Mutating a minibinder against a DUF4442 protein

The starting design was a 69-residue minibinder that laid four strands across a largely helical surface of its target, a DUF4442 domain-containing protein from Mariprofundus sp. NF. Every verdict on binding here came from a predicted interface, with structures and outcomes alike computed rather than measured.

Target sequence: MPLKITDLPFNRFIGIDKRGENVGLTKHDRLLNHVGSLHAAALYGLAEAATGDWIIEHLMAHYPDALALAREGNIKYKRPAAEDCHAVVDVDQMAVEKCLSMLQRRGQGTLMISVQILSGDTLIATAAFKWWFSLK

Starting design: DDSSSSEELKGAKVESVYVGKFRDKKGKPWYLVTVKVETAKGKEKIVFILIEELPNGELQIKAIVLPKN

Modelled complex:
Amino acid sequence: MPLKITDLPFNRFIGIDKRGENVGLTKHDRLLNHVGSLHAAALYGLAEAATGDWIIEHLMAHYPDALALAREGNIKYKRPAAEDCHAVVDVDQMAVEKCLSMLQRRGQGTLMISVQILSGDTLIATAAFKWWFSLK
Amino acid sequence: DDSSSSEELKGAKVESVYVGKFRDKKGKPWYLVTVKVETAKGKEKIVFILIEELPNGELQIKAIVLPKN
């Protein structure tokens, strides 16, 4: 079976889902901060999951033994998240080429993936994650 | 562009093709194609093909990569 980001235990626990291309997070009482907005940690989890989904879909497809780990993550919170959120991932094509070159030389690579967290059309947060992965 | 990479794939049979689409920061579409092959010696290998979609709809290969081991 191919790996799905939504089947990972932590992601399933907090309610990460996927509708079409986008990874999302439904507001749930257990994910709220003390003022009733989505907790910053839940938004970080959404961002990490969305960037990890890109790695799974584009690099790890059909690799049963591949390993991917988030090495670094940063997030900037811009607005409270009062409703459901979703993630829009973007990646620099030059970074992909560099990553593919590393795979050719070493069988492993790193890739920085950016993501915007949105609630409807409202920008909630911006994030970037550095992923490491190995095909062996 | 590496002739040793070309030699490794000589006689290989394609087992599967996966086409992954993504968009860069400017919204430009790209395709990262994963081709699983069985080499003439029976070893499975993965080939990555990075493809640019030009504004006129033409597809241009940007890179072909055979990961090490």

On the binder's first strand, Tyr18 hydrogen-bonded to target Glu57, and Phe22 nestled among target Trp54, His58, Val91 and Val96. Leu32, on the second strand, also leaned on His58. From the third, Phe48 reached target Leu59, Tyr63 and Leu100, while the fourth strand and tail ran past target Leu103 and Gln104. Each step mutated the baseline, meaning the best binder design up to that point.

Step 1 changed Ser5 to Lys and Lys21 to Ser. As far as predicted binding went, the pair was neutral, and the baseline stayed. Lys5, in the binder's helix, gained a hydrogen bond to target Gln104, while binder Phe22 lost touch with target Val91. Position 21, on the first strand, still bonded to target His58 through its backbone, which serine can do as well as lysine.

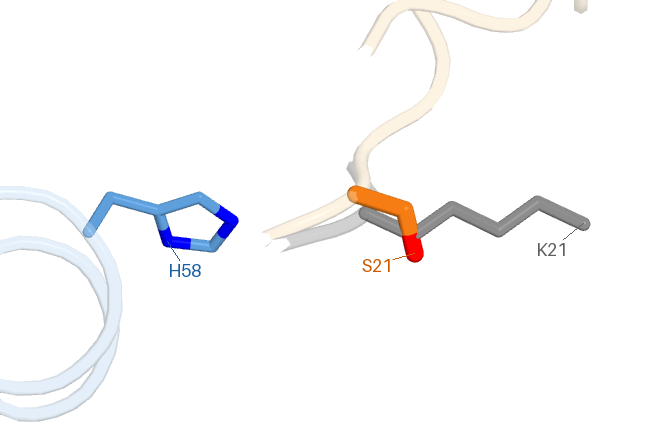
Lys21 to Ser beside target His58, with the old side chain in gray, the new one in orange and the target in blue. These views use one predicted model apiece and draw its polar contacts as dashes; only those that persist from model to model count as bonds in the text.

Step 2, Tyr18 to Ser, appeared to impair modelled binding and was dropped. The tyrosine had bonded to target Glu57 and rested against both Glu57 and Ala61. Serine gave those up for a hydrogen bond to target His62, which apparently could not make up for the reach and surface of a ring.

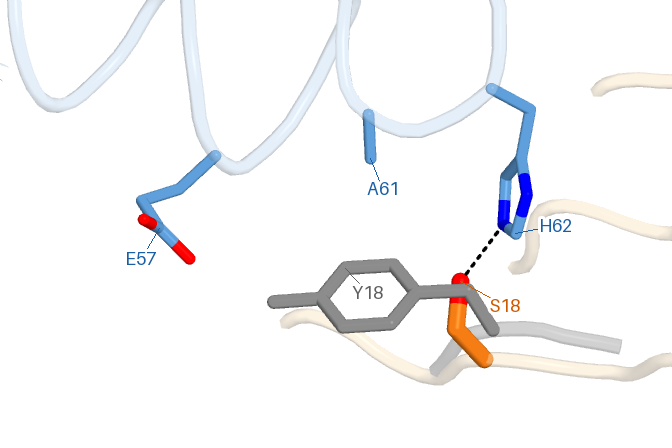
Tyr18 to Ser with target Glu57, Ala61 and His62.

Step 3 combined Leu32 to Tyr with Phe48 to Asn, which greatly weakened predicted affinity. The binder no longer had a reliable placement on the target. A bulkier residue beside target His58 may have crowded the interface, and a small polar amide probably suited target Leu59, Tyr63 and Leu100 poorly, but the two effects could not be separated.

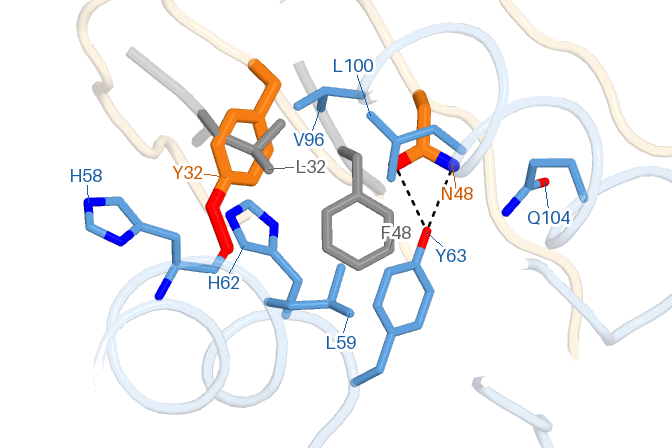
Leu32 to Tyr and Phe48 to Asn among target His58, Leu59, Tyr63 and Leu100.

Step 4 changed Lys21 to Asn, and binding-wise the variant was predicted to be impaired. The backbone bond to target His58 survived, but neighboring binder Phe22 left His58 and Val91 and picked up target Gln93. Since the Val91 contact had gone without a net cost in step 1, losing the ring's contact with His58 seemed the likelier cause.

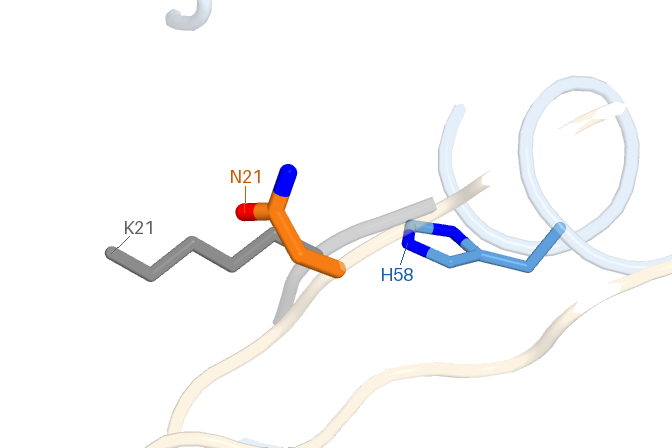
Lys21 to Asn beside target His58.

Step 5 paired Ile46 to Leu with Phe48 to Leu. Relative to the baseline, this sharply weakened the computed association. Both third-strand residues had touched target Tyr63, and afterwards no dependable arrangement of the complex emerged. The replacements were still hydrophobic, suggesting that shape or size mattered at one or both positions.

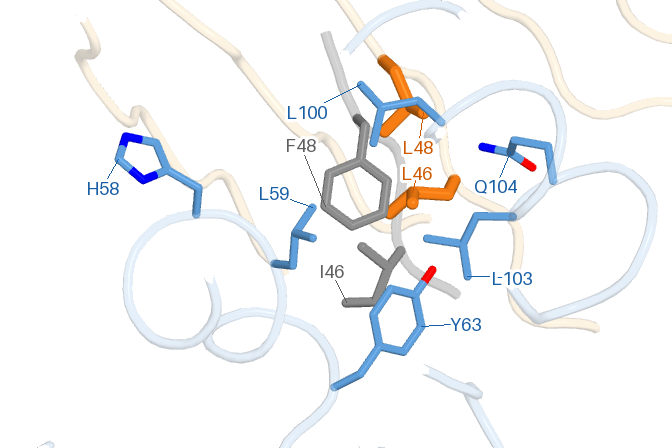
Ile46 to Leu and Phe48 to Leu near target Leu59, Tyr63 and Leu100.

Step 6, Pro67 to Ser, seemed to hurt predicted binding. Proline, on the fourth strand, had sat against target Leu103 and Leu135, whereas serine only grazed Leu135. Next door, binder Lys68 traded its backbone bond with target Gln104 for a bond to the backbone of Arg105. A small polar side chain was probably a poor partner for two leucines.

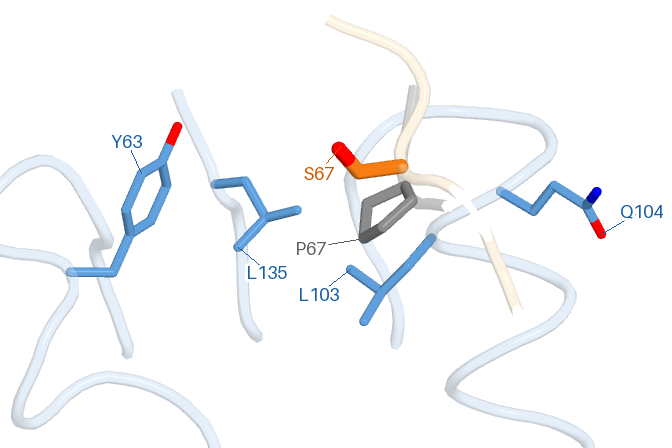
Pro67 to Ser with target Leu103, Gln104 and Leu135.

Step 7 changed Lys21 to His and Leu32 to Ile. For expected binding, the pair was highly detrimental, so the starting design remained the baseline. Both original residues had met target His58, one by a backbone bond and one by packing. Disturbing that shared partner was a plausible cause, though the new complex was too uncertain to show it.

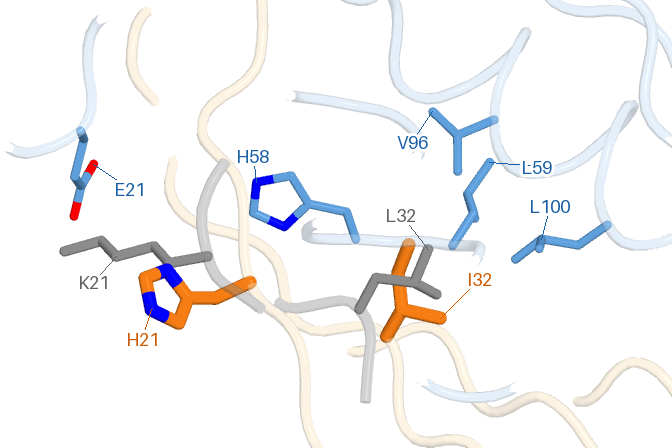
Lys21 to His and Leu32 to Ile near target His58, Leu59, Val96 and Leu100.

Step 8, Ser6 to Leu with Ser16 to Asp, appeared to improve modelled binding greatly, and both mutations entered the baseline. Neither serine had made a lasting contact with the target. Asp16, on the first strand, now hydrogen-bonded to target His62, a natural partner for a carboxylate. Leu6 still made no consistent contact, though leucine might have stabilized the binder's helix. The new bond was the visible change, but this step could not assign the gain to either mutation.

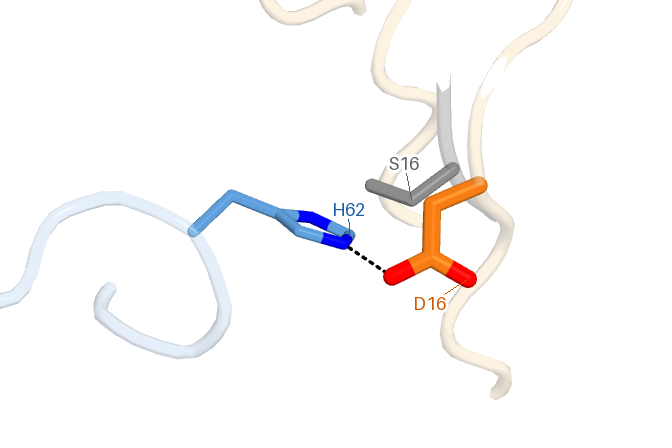
Ser16 to Asp beside target His62.

Step 9 combined Asp24 to Ile with Leu32 to Val, which lowered predicted affinity by a wide margin. Asp24, on the first strand, had only brushed target Asp90 and Val91, while Leu32 had rested on target His58. The variant could not be placed with confidence. Valine may have been too short, although replacing the charged Asp24 could also have contributed.

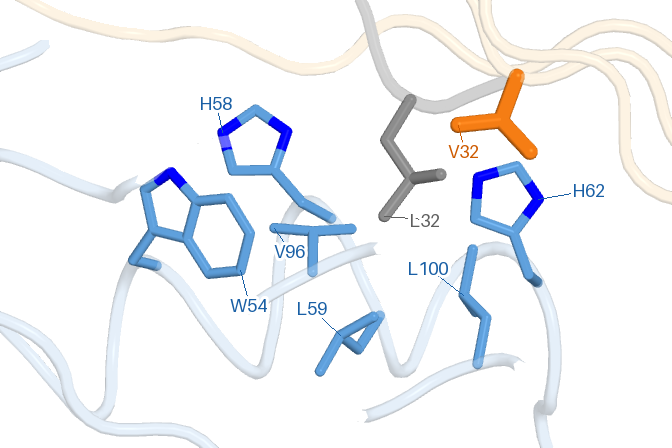
Leu32 to Val among target Trp54, His58, Leu59 and Leu100.

Step 10 changed Leu32 to Ile alone, and in terms of computed binding the variant was impaired. Isoleucine touched target Trp54 in place of His58. Elsewhere, binder Asp16 lost its bond to target His62, and binder Tyr18 shifted its packing from target Glu57 to His62. Isoleucine matches leucine in size but branches closer to the backbone, so this position seemed sensitive to shape.

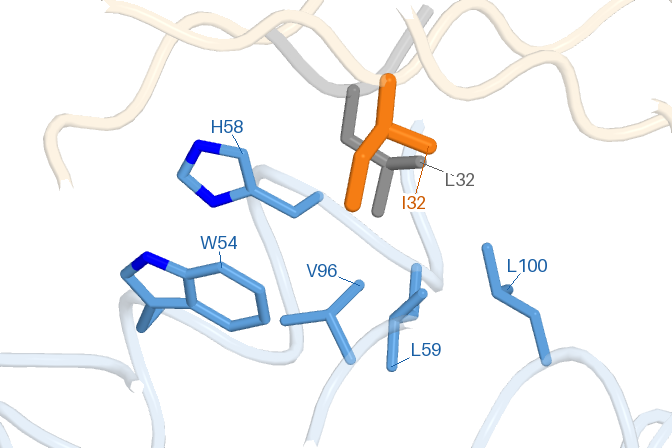
Leu32 to Ile with target Trp54 and His58.

Step 11 paired Asp16 to Ala with Leu50 to Arg. Compared with the baseline, the predicted association was far weaker, and the binder's position became uncertain. Alanine could not keep the side-chain bond to target His62. Arginine put a long, charged group where third-strand Leu50 had lain against target Val96 and Glu97. Any attraction to that glutamate was evidently too little to rescue the pair.

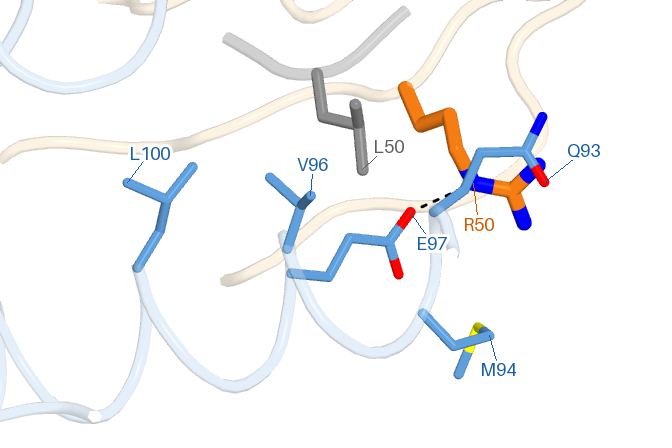
Leu50 to Arg near target Gln93, Val96 and Glu97.

Step 12, Tyr18 to His, seemed to help predicted binding and was carried forward. Histidine kept the hydrogen bond to target Glu57 and the contact with Ala61, and it exchanged packing against Glu57 for a bond to that residue's backbone. Taken with the serine result, this suggested that a compact polar ring suited the site, offering both surface and hydrogen bonding.

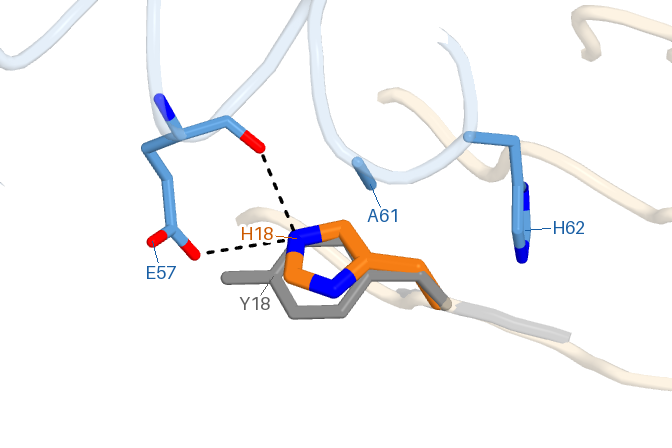
Tyr18 to His with target Glu57, Ala61 and His62.

Step 13 changed Lys36 to Pro, which was neutral as far as modelled binding went and was not kept. This second-strand position touched target His62 with either side chain. Binder Asp16 switched to a backbone bond with His62, and binder Thr34 went from bonding to that histidine to resting against it. Binder Leu32 gained target Leu100 as binder Phe48 lost target Leu59. The exchanges apparently balanced out.

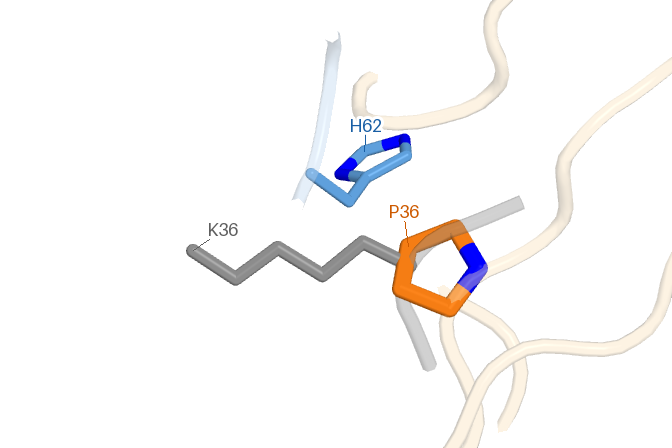
Lys36 to Pro beside target His62.

Step 14, Lys36 to Pro with Val65 to Ile, appeared to have no real effect on predicted binding, and the baseline stood. The rearrangements of the previous step recurred. On the fourth strand, Ile65 kept valine's contacts with target Leu100 and Gln104 and added a backbone bond to Gln104. There seemed to be room for the extra carbon, but little reward.

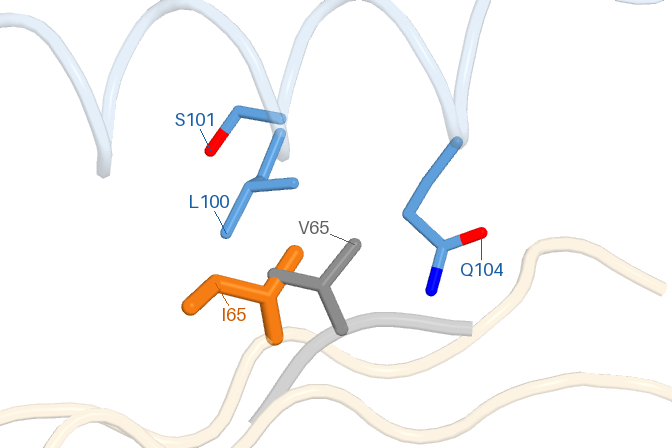
Val65 to Ile with target Leu100, Ser101 and Gln104.

Step 15 combined Gly20 to Asp with Lys68 to Arg, which severely reduced expected affinity. Gly20, on the first strand, had skimmed target Glu57 and His58, while Lys68 had paired its backbone with target Leu103 and Gln104 and lain against Arg105. No trustworthy complex remained to inspect. Aspartate may have brought unwelcome bulk and negative charge near Glu57, but the arginine could not be ruled out.

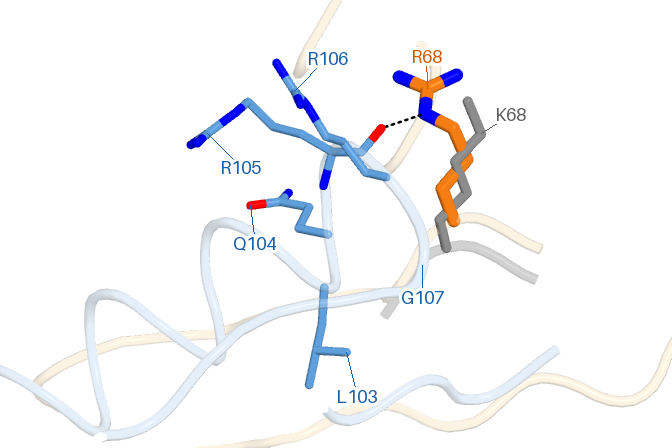
Lys68 to Arg near target Leu103, Gln104, Arg105 and Arg106.

Step 16 changed Phe22 to His, and binding-wise the variant was computed to be badly impaired. Histidine held on to target Trp54 and His58 but lost Val91 and Val96. Along the same strand, binder Asp16 lost its bond to target His62, and His18 lost a bond to target Glu57 and its contact with Ala61. New contacts from binder Trp30 and Leu50 did not compensate. The two valines probably needed a larger, less polar ring.

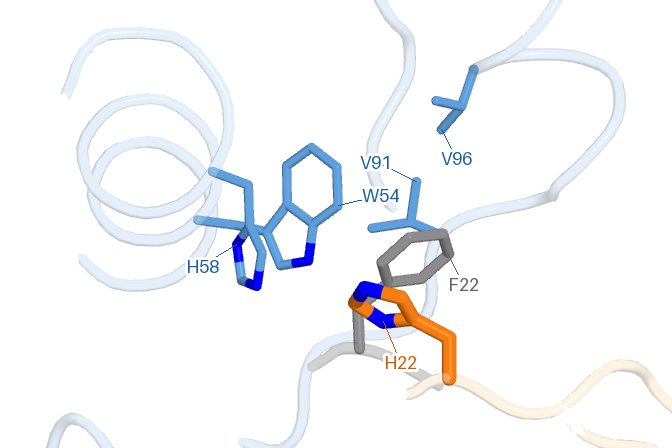
Phe22 to His among target Trp54, His58, Val91 and Val96.

Step 17 changed Arg23 to Leu. Relative to the baseline, it left the predicted association about the same and was not adopted. Either residue joined the first strand to target Val91 through a backbone-to-backbone hydrogen bond, which probably explained why such different side chains were tolerated.

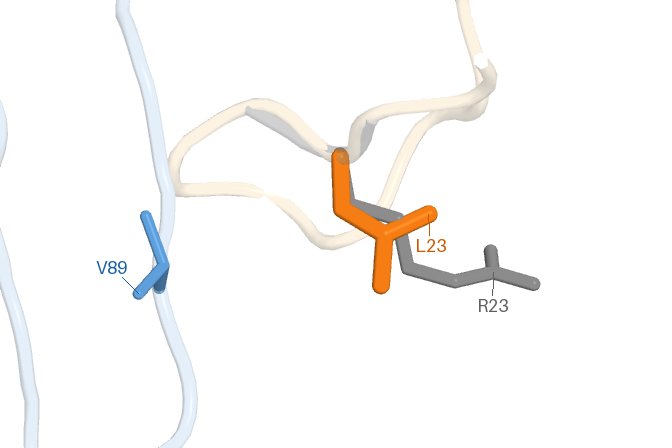
Arg23 to Leu beside target Val89.

Step 18, Pro67 to Ile with Lys68 to Ser, seemed to help computed binding and gave a new baseline. Ile67 lay against target Leu103 and Gln104, where proline had met Leu103 and Leu135. Ser68 let go of the target, giving up lysine's backbone bonds, but binder Leu66 gained a backbone bond to Gln104 and binder Ala63 reached target Glu97. Farther away, binder His18 lost a bond to target Glu57, and Thr34 swapped its bond to target His62 for packing. The fourth strand may have settled more snugly against the target helix, though neither mutation was tested alone.

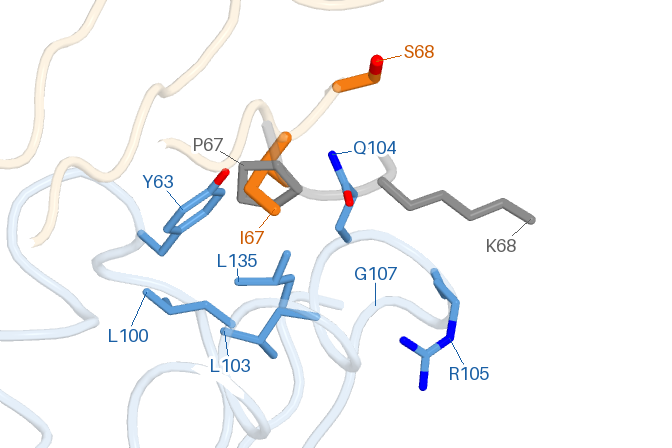
Pro67 to Ile and Lys68 to Ser with target Leu103, Gln104, Arg105 and Leu135.

Step 19 changed Asp16 to Ala, which was neutral for predicted binding, so aspartate stayed. Alanine lost the bond to target His62 and made only glancing contact, while binder Thr34 gained a backbone bond to that histidine. The aspartate was thus dispensable in this setting, perhaps because Thr34 stood in. That cautioned against crediting it alone for step 8, and it cast suspicion on Arg50 in step 11, although the baseline had changed since then.

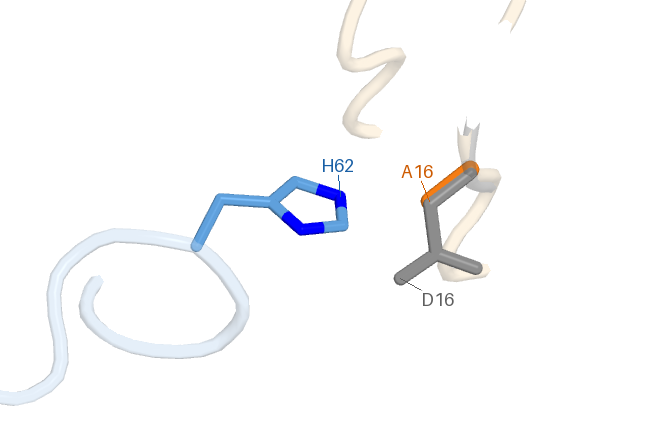
Asp16 to Ala beside target His62.

The best design overall came from step 18 and carried Ser6 to Leu, Ser16 to Asp, Tyr18 to His, Pro67 to Ile and Lys68 to Ser. It was predicted to bind far better than the start, with a confidently modelled interface.

Final design: DDSSSLEELKGAKVEDVHVGKFRDKKGKPWYLVTVKVETAKGKEKIVFILIEELPNGELQIKAIVLISN

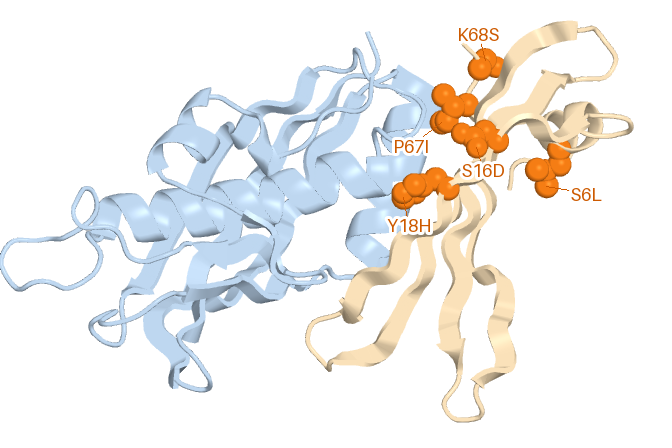
The whole final complex, with the target in pale blue, the binder in pale orange and the side chains that differ from the start as orange spheres.

Against this target, the predictions favored a closely fitted hydrophobic center. On the binder, that meant Phe22 against target Trp54, His58, Val91 and Val96, Leu32 against His58, and the Ile46 and Phe48 pair over the patch around target Tyr63. Toward the edges, they favored a polar ring at binder position 18, with histidine ahead of tyrosine, and a nonpolar residue at 67 against target Leu103, best as isoleucine alongside Ser68. Binder positions 16, 23, 36 and 65 accepted some variation, while backbone bonds from 21, 23 and 66 tied the strands to the target.

The predictions argued against histidine at 22, isoleucine at 32, asparagine at 21 and serine at 18 or 67. On the less direct evidence of paired mutations, they also discouraged other replacements of Leu32, reshaping the 46 and 48 pair, and adding charge at 20 or 50. In the center, even swapping one hydrophobic side chain for a similar one cost predicted binding.